# Mutating a minibinder against an ATP synthase subunit

The target is the ATP synthase F1 complex delta/epsilon subunit N-terminal domain-containing protein from Ochrophyta.

Target sequence: MLSRSSTVAKTLLSRTRGVAARSFSSEATEAATSVSLNFSVPYESIYEGASVESVIIPGTEGEYGVTANHVPYVAQMKPGILTVQFDATESEQYFVAGGYAVTHANSVTDVVCVEAVKVDDLDASAVSANYEAAKSAAASAASGSQEEAEAQIDMEVNKTMGAALGLTLG

Starting binder: MELEELFKKWLRTTEVTLRALGLSPDESLKEVKIIAKGFYEKLVEQYEKAKDSVSKEVAKFLKEMIEYFKKYLKEIE

Folding the sequences together gives this model.
Amino acid sequence: MLSRSSTVAKTLLSRTRGVAARSFSSEATEAATSVSLNFSVPYESIYEGASVESVIIPGTEGEYGVTANHVPYVAQMKPGILTVQFDATESEQYFVAGGYAVTHANSVTDVVCVEAVKVDDLDASAVSANYEAAKSAAASAASGSQEEAEAQIDMEVNKTMGAALGLTLG
Amino acid sequence: MELEELFKKWLRTTEVTLRALGLSPDESLKEVKIIAKGFYEKLVEQYEKAKDSVSKEVAKFLKEMIEYFKKYLKEIE
């Protein structure tokens, strides 16, 4: 499979995202009632100027929400759940591996991730199995080793994914 | 130092994410390198477009990421 890994990830990630059927009608000249969201990974734009009520971002300094009148801000992201709130009843959750978010004065927020996937696209059986494998690897690793550090990250990530999927891991 | 540790965590998490999408360990590791290269290229593009129109803090942050990922890509060749 020449680029099957990229193609598989792209196919699994080329979700009918959030075209959510909401008409995008806002103009940048008005005091904003919504956020204009640009959200992308290296190989794909997930949203381009999507009108959303808020975005909940897993920043390194803490989870924070961006609304229409948020002040300009730059955040580094840690691995975690990014939530797009389209309106009071509709939202979408993404697991993001990392990246950055820039909120501009005109209610535009740019989110650029190394990798981002819809939580619903994650394989729950794989998450569960990968968590158990990481737990075993952590138990076998020498204390303070690089292997232990990597296994701890793996456990944390799969546990976070699992919680978002409604699994109880660990 | 904290930034370098964060970027390493991003790359490890990307690998884990790909495995959670069903890729094998070998496939995930290979794909992470491709994704990292794409992210680096995106950062350079964003920096070049934005360096004269964004705050100095944003430009500095983009440049720090660019330098780390450039170094990472050289190390894995």

All structures and binding effects described here are computed, not measured.

## 1. L21Q and E27H

The L21Q/E27H mutant looks like neither a better nor a worse binder than the parent, the starting design, in the predictions, and is set aside. In binder helix 1, L21 rests against target V117 and L122. Glutamine keeps V117 and gains a hydrogen bond to target E115, perhaps offsetting the lost nonpolar contact. Position 27, in helix 2, scarcely reaches the target either way.

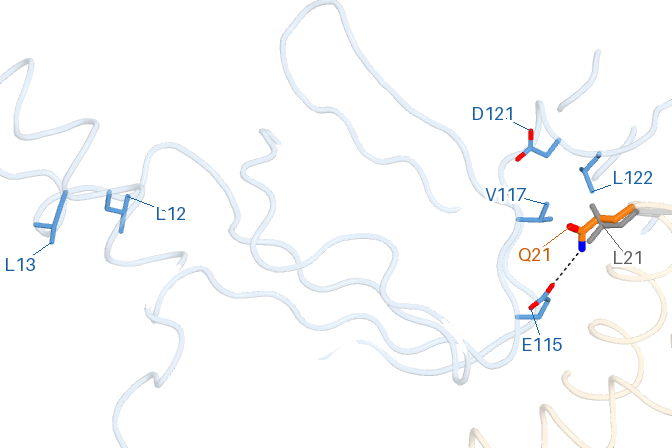
L21Q near target E115, V117 and L122, with the old side chain gray, the new one orange and target residues blue. The close-ups each come from a single predicted structure, whose polar contacts are dashed; some don't hold up in repeat predictions, and the text doesn't count them.

## 2. E27W and F39W

For E27W with F39W, the predicted effect on binding is strongly unfavorable. Binder F39, in helix 2, lies against target P42, C113 and V114. Tryptophan also reaches Y100 and V112, but binder L6 and K9 lose contacts, suggesting that the larger ring displaces helix 1. W27 finds no lasting partner.

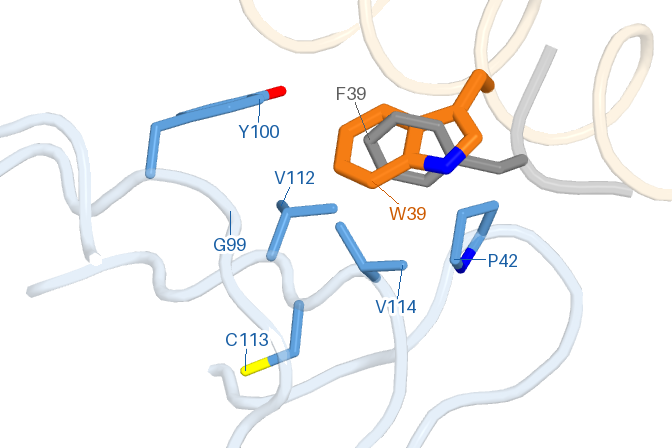
F39W among target P42, Y100, V112, C113 and V114.

## 3. L6Y and F39V

With L6Y and F39V, predicted binding comes out much weaker than the parent's. Y6, in helix 1, only grazes target T60 and Q76, where leucine sat snugly, and the short V39 loses C113 and V114. The binder shifts, and its W10 loses a hydrogen bond to the target M77 backbone. Either mutation could be responsible.

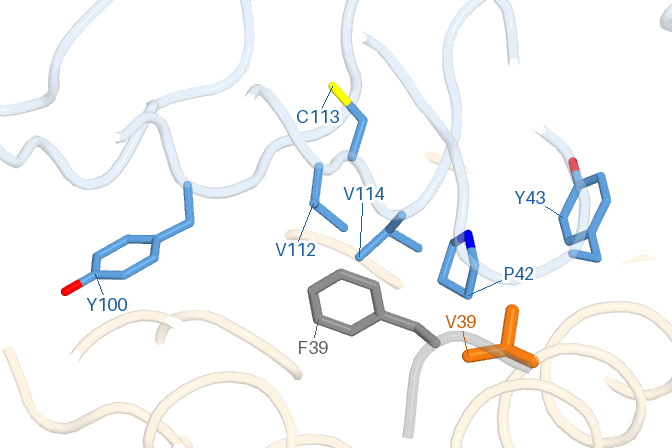
F39V with target P42, Y43, C113 and V114.

## 4. W10V, T13V, E27W and I34N

This mutant is predicted to be a far worse binder than the parent. Valine cannot replace the hydrogen bond from binder W10 to target M77, and it also loses G99. V13 keeps all of threonine's partners, while W27 and N34 make no stable contact. Losing the tryptophan is the likeliest cause, though it is not tested alone.

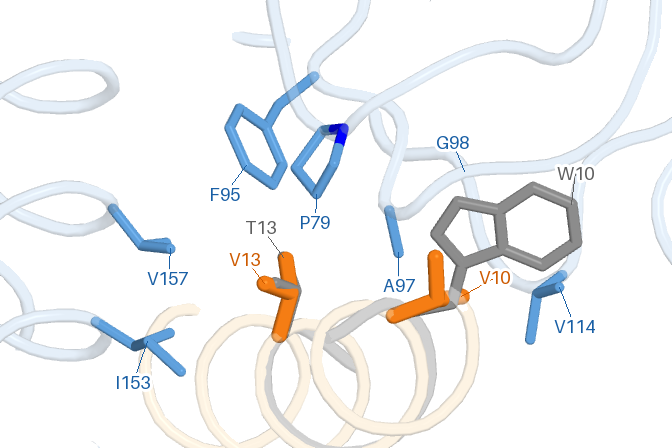
W10V and T13V beside target P79, F95, A97, G98 and V114.

## 5. R12K and F61H

The computed verdict on R12K with F61H is unfavorable. In helix 1, lysine stays against target E150 and I153 but loses arginine's salt bridges to E150 and D154. In helix 3, F61 covers target V74, Q76 and Y100, whereas the smaller, more polar histidine holds only V74. Both losses may matter.

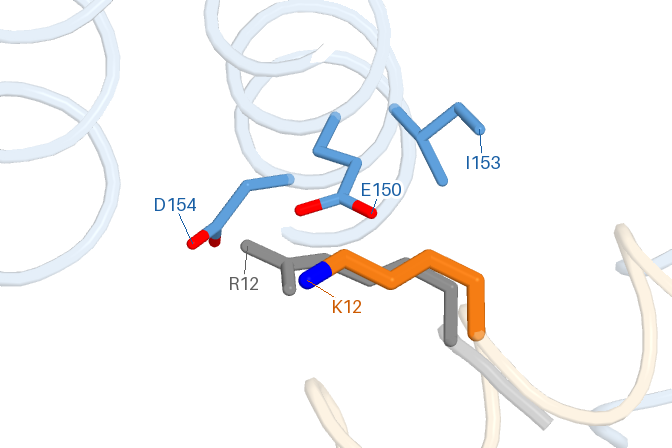
R12K beside target E150, I153 and D154.

## 6. R12H and L23I

With R12H and L23I, modelled binding is about equal to the parent's, so the parent stays. H12 replaces the salt bridges with a hydrogen bond to target D154, and loop residue I23 has no regular partner. The bridges seem dispensable, which casts suspicion on F61H in the previous mutant.

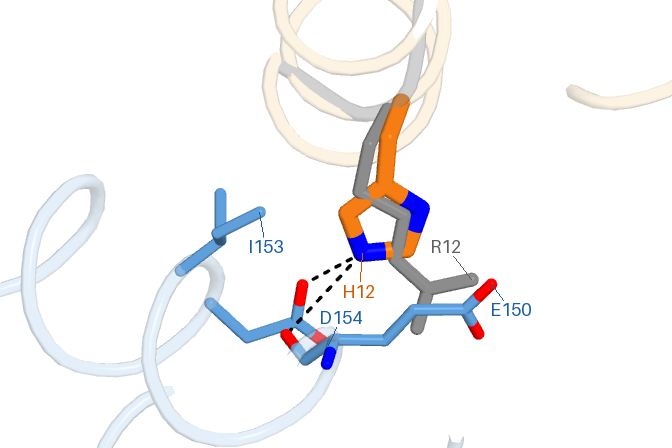
R12H beside target E150, I153 and D154.

## 7. W10L, T13W, T17V and F39W

This combination looks like a worse binder than the parent in the predictions. L10 cannot hydrogen bond to target M77. Bulky W13 gains target K78 but loses F95, and V17 trades V117 and M161 for F95 and A97. W39 gains a hydrogen bond to the target V112 backbone, yet binder L6 and K9 again lose contacts, possibly through crowding.

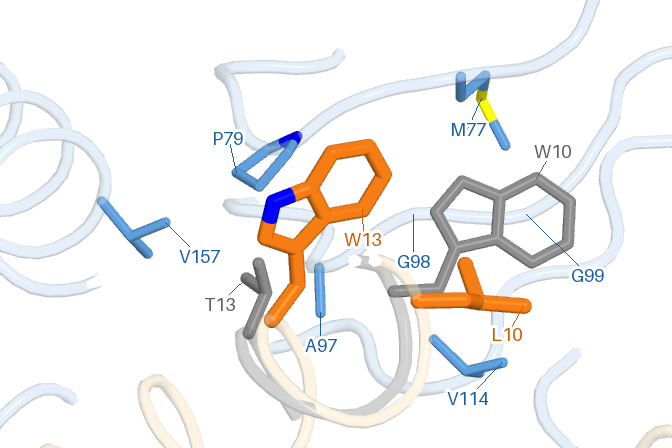
W10L and T13W near target M77, P79, A97, G98 and V157.

## 8. T13R, L21F, I34V and F61Y

Together, these mutations are predicted to be strongly unfavorable. No reliable bound arrangement emerges, so contacts cannot explain the result. One possibility is that a long, charged arginine fits badly where binder T13 sat, among the nonpolar target residues P79, F95, A97 and V157.

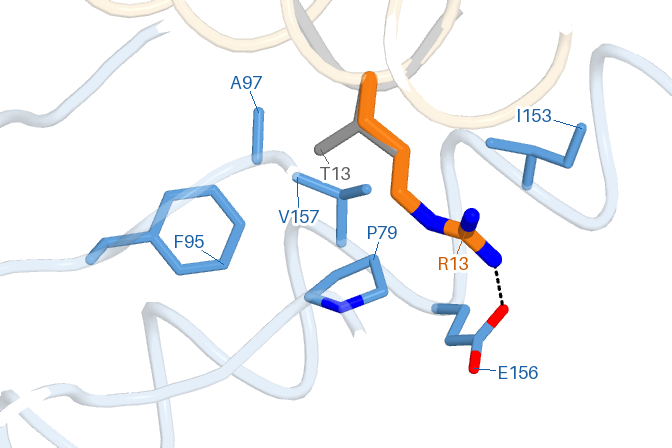
T13R with target P79, F95, A97 and V157.

## 9. T17F, A20K, G38Y and F61Q

With these mutations, computed binding comes out far weaker than the parent's. K20, in helix 1, forms a salt bridge to target D154 but gives up alanine's backbone hydrogen bond to D123 and its contact with M161. F17 also loses M161, Y38 reaches target V41 and P42, and Q61 retains only V74. The binder shifts, perhaps to accommodate the added bulk.

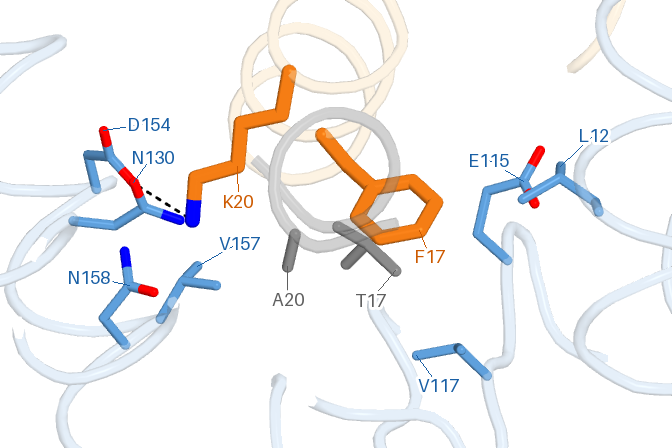
T17F and A20K near target E115, V117 and D154.

## 10. F39L and L62F

The F39L/L62F mutant is predicted to bind neither better nor worse than the parent and is not kept. L39 only brushes target P42, V112 and V114, while F62, in helix 3, meets target Y100 as leucine did. An aromatic ring at 39 appears optional, at least alongside F62.

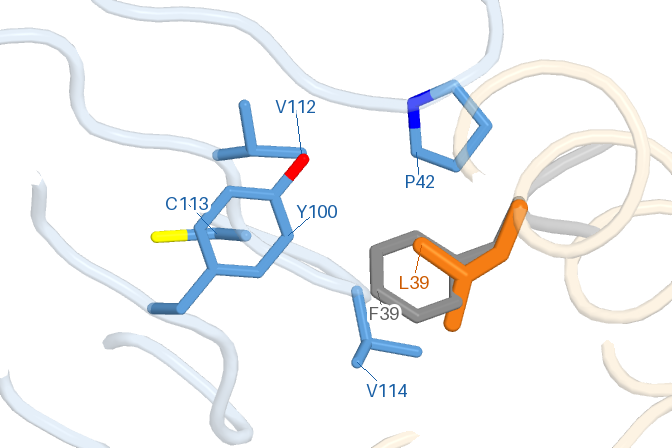
F39L near target P42, V112 and V114.

## 11. R12V and Q46E

For R12V with Q46E, the predicted effect is favorable, and this mutant becomes the parent. V12 keeps contact with target E150 and I153 without salt bridges, and E46, in helix 2, lightly touches Y100 and V112. Binder F39 gains target G99, and F61 gains A75 and V102. Closer seating may explain the improvement, but neither mutation can claim it alone.

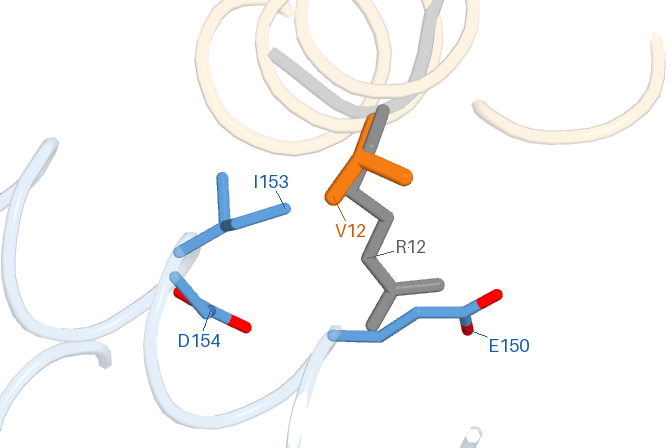
R12V beside target E150, I153 and D154.

## 12. T13S and L21I

With T13S and L21I, predicted binding roughly matches the new parent's, and neither is retained. S13 keeps target P79 and A97 but loses F95 and V157. I21 keeps target V117, exchanging D121 and L122 for T11. Both sites seem to tolerate modest changes.

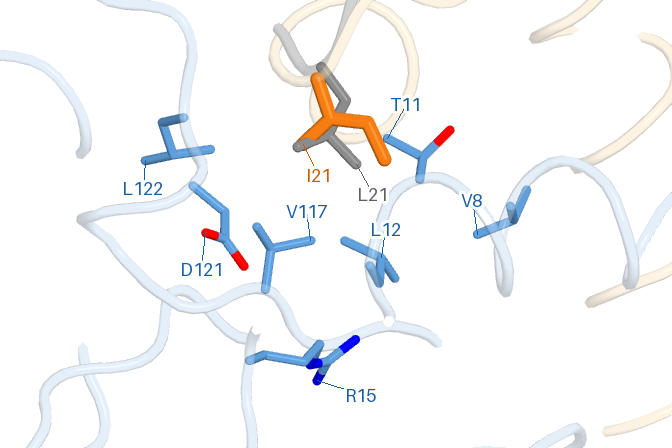
L21I near target T11, V117, D121 and L122.

## 13. T13A, V16A, I35L and S55E

This mutant looks like a better binder than the parent in the predictions, and all its mutations carry forward. A13 keeps all of threonine's partners without bringing a hydroxyl into a nonpolar site. A16 keeps target V157 but loses D154. L35, in helix 2, moves from target V114 to P42, Y43 and E115, and loop residue E55 makes a new hydrogen bond to target H104. Any of these could contribute.

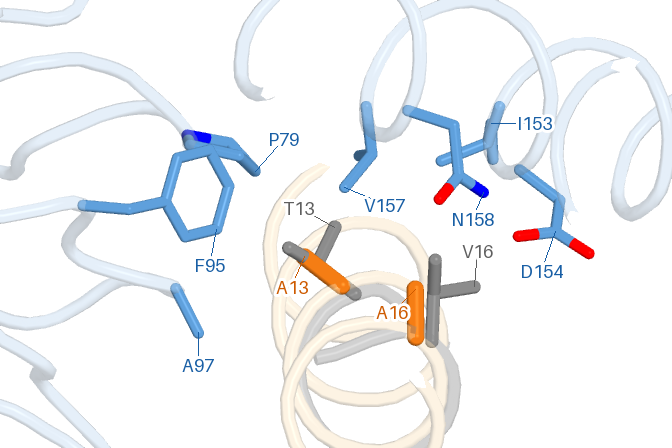
T13A and V16A beside target P79, F95, A97, D154 and V157.

## 14. V12T and M65L

The computed call on V12T with M65L is unfavorable. T12 retains target I153 but loses E150 and D154. In helix 3, M65 spans target Q76 and Y100, whereas the shorter, branched leucine only skims Y100. Binder W10 and F61 also lose contacts, suggesting a looser fit beyond the mutated sites.

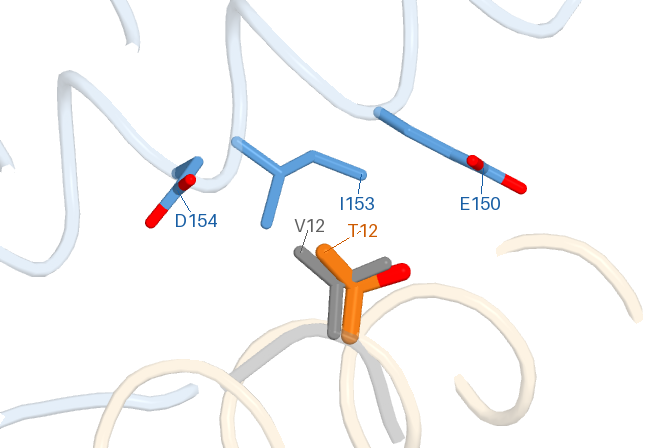
V12T beside target E150, I153 and D154.

## 15. W10Q, A20G, F61H and I66T

With these mutations, modelled binding is much weaker than the parent's. Q10 preserves the hydrogen bond to target M77 but loses Q76, G99 and V114, so tryptophan's broad ring probably matters too. G20 keeps its backbone bond but loses target M161, H61 again holds only V74, and T66 stays off the interface. The blame cannot be apportioned.

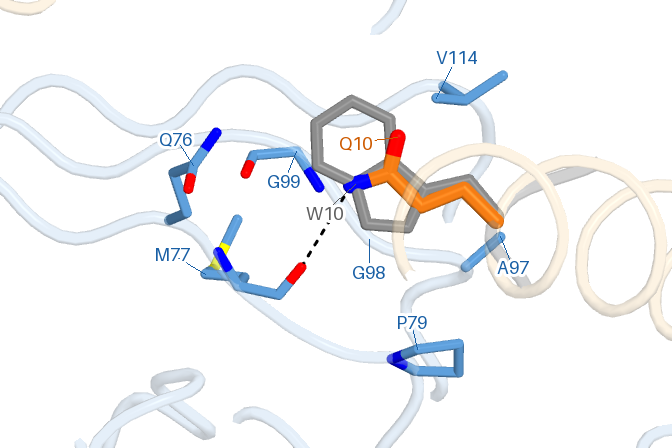
W10Q near target Q76, M77, G98, G99 and V114.

## 16. V12N and A20T

The V12N/A20T mutant looks no better or worse than the parent in the predictions and is not kept. N12, like T12, touches only target I153, hinting that M65L was the costlier mutation earlier. However, T20 may be compensating: it trades the backbone bond to target D123 for hydrogen bonds to N130 and N158.

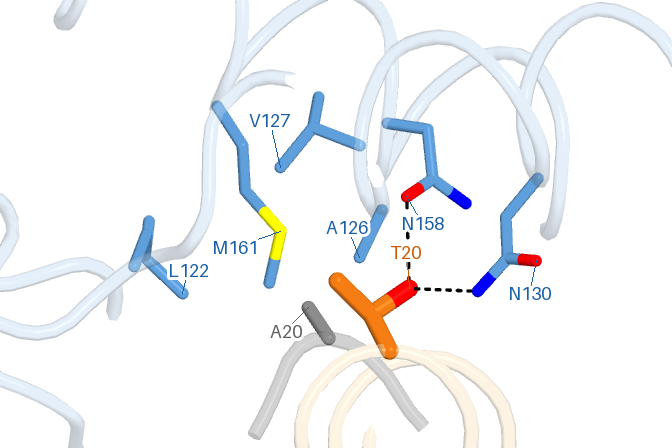
A20T near target V127, N130, N158 and M161.

## The final design

The best design is mutant 13, predicted to bind better than the start. It carries R12V, T13A, V16A, I35L, Q46E and S55E.

Final binder: MELEELFKKWLVATEATLRALGLSPDESLKEVKILAKGFYEKLVEEYEKAKDSVEKEVAKFLKEMIEYFKKYLKEIE

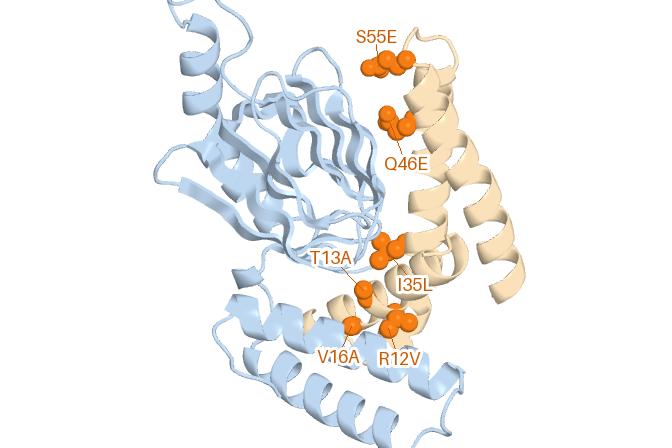
The final complex, with the target pale blue, the binder pale orange and side chains that differ from the start as orange spheres.

## What this target wants

The predictions favor a largely nonpolar interface, although every inference here comes from combined mutations. On binder helix 1, they favor tryptophan at 10, covering target G98, G99 and V114 while hydrogen bonding to the M77 backbone. Position 13 suits a small residue against target P79, F95, A97 and V157. Position 12 needs no positive charge, and alanine or threonine serves at 20.

On helices 2 and 3, they favor phenylalanine at 39 (or leucine alongside F62), phenylalanine at 61 and methionine at 65, clustered around target Y100. L35 and the loop's E55, which reaches target H104, accompany a predicted gain.

The predictions argue against replacing binder W10, putting polar residues at 61, using tryptophan or valine at 39, and adding bulky side chains at 13, 17 or 20.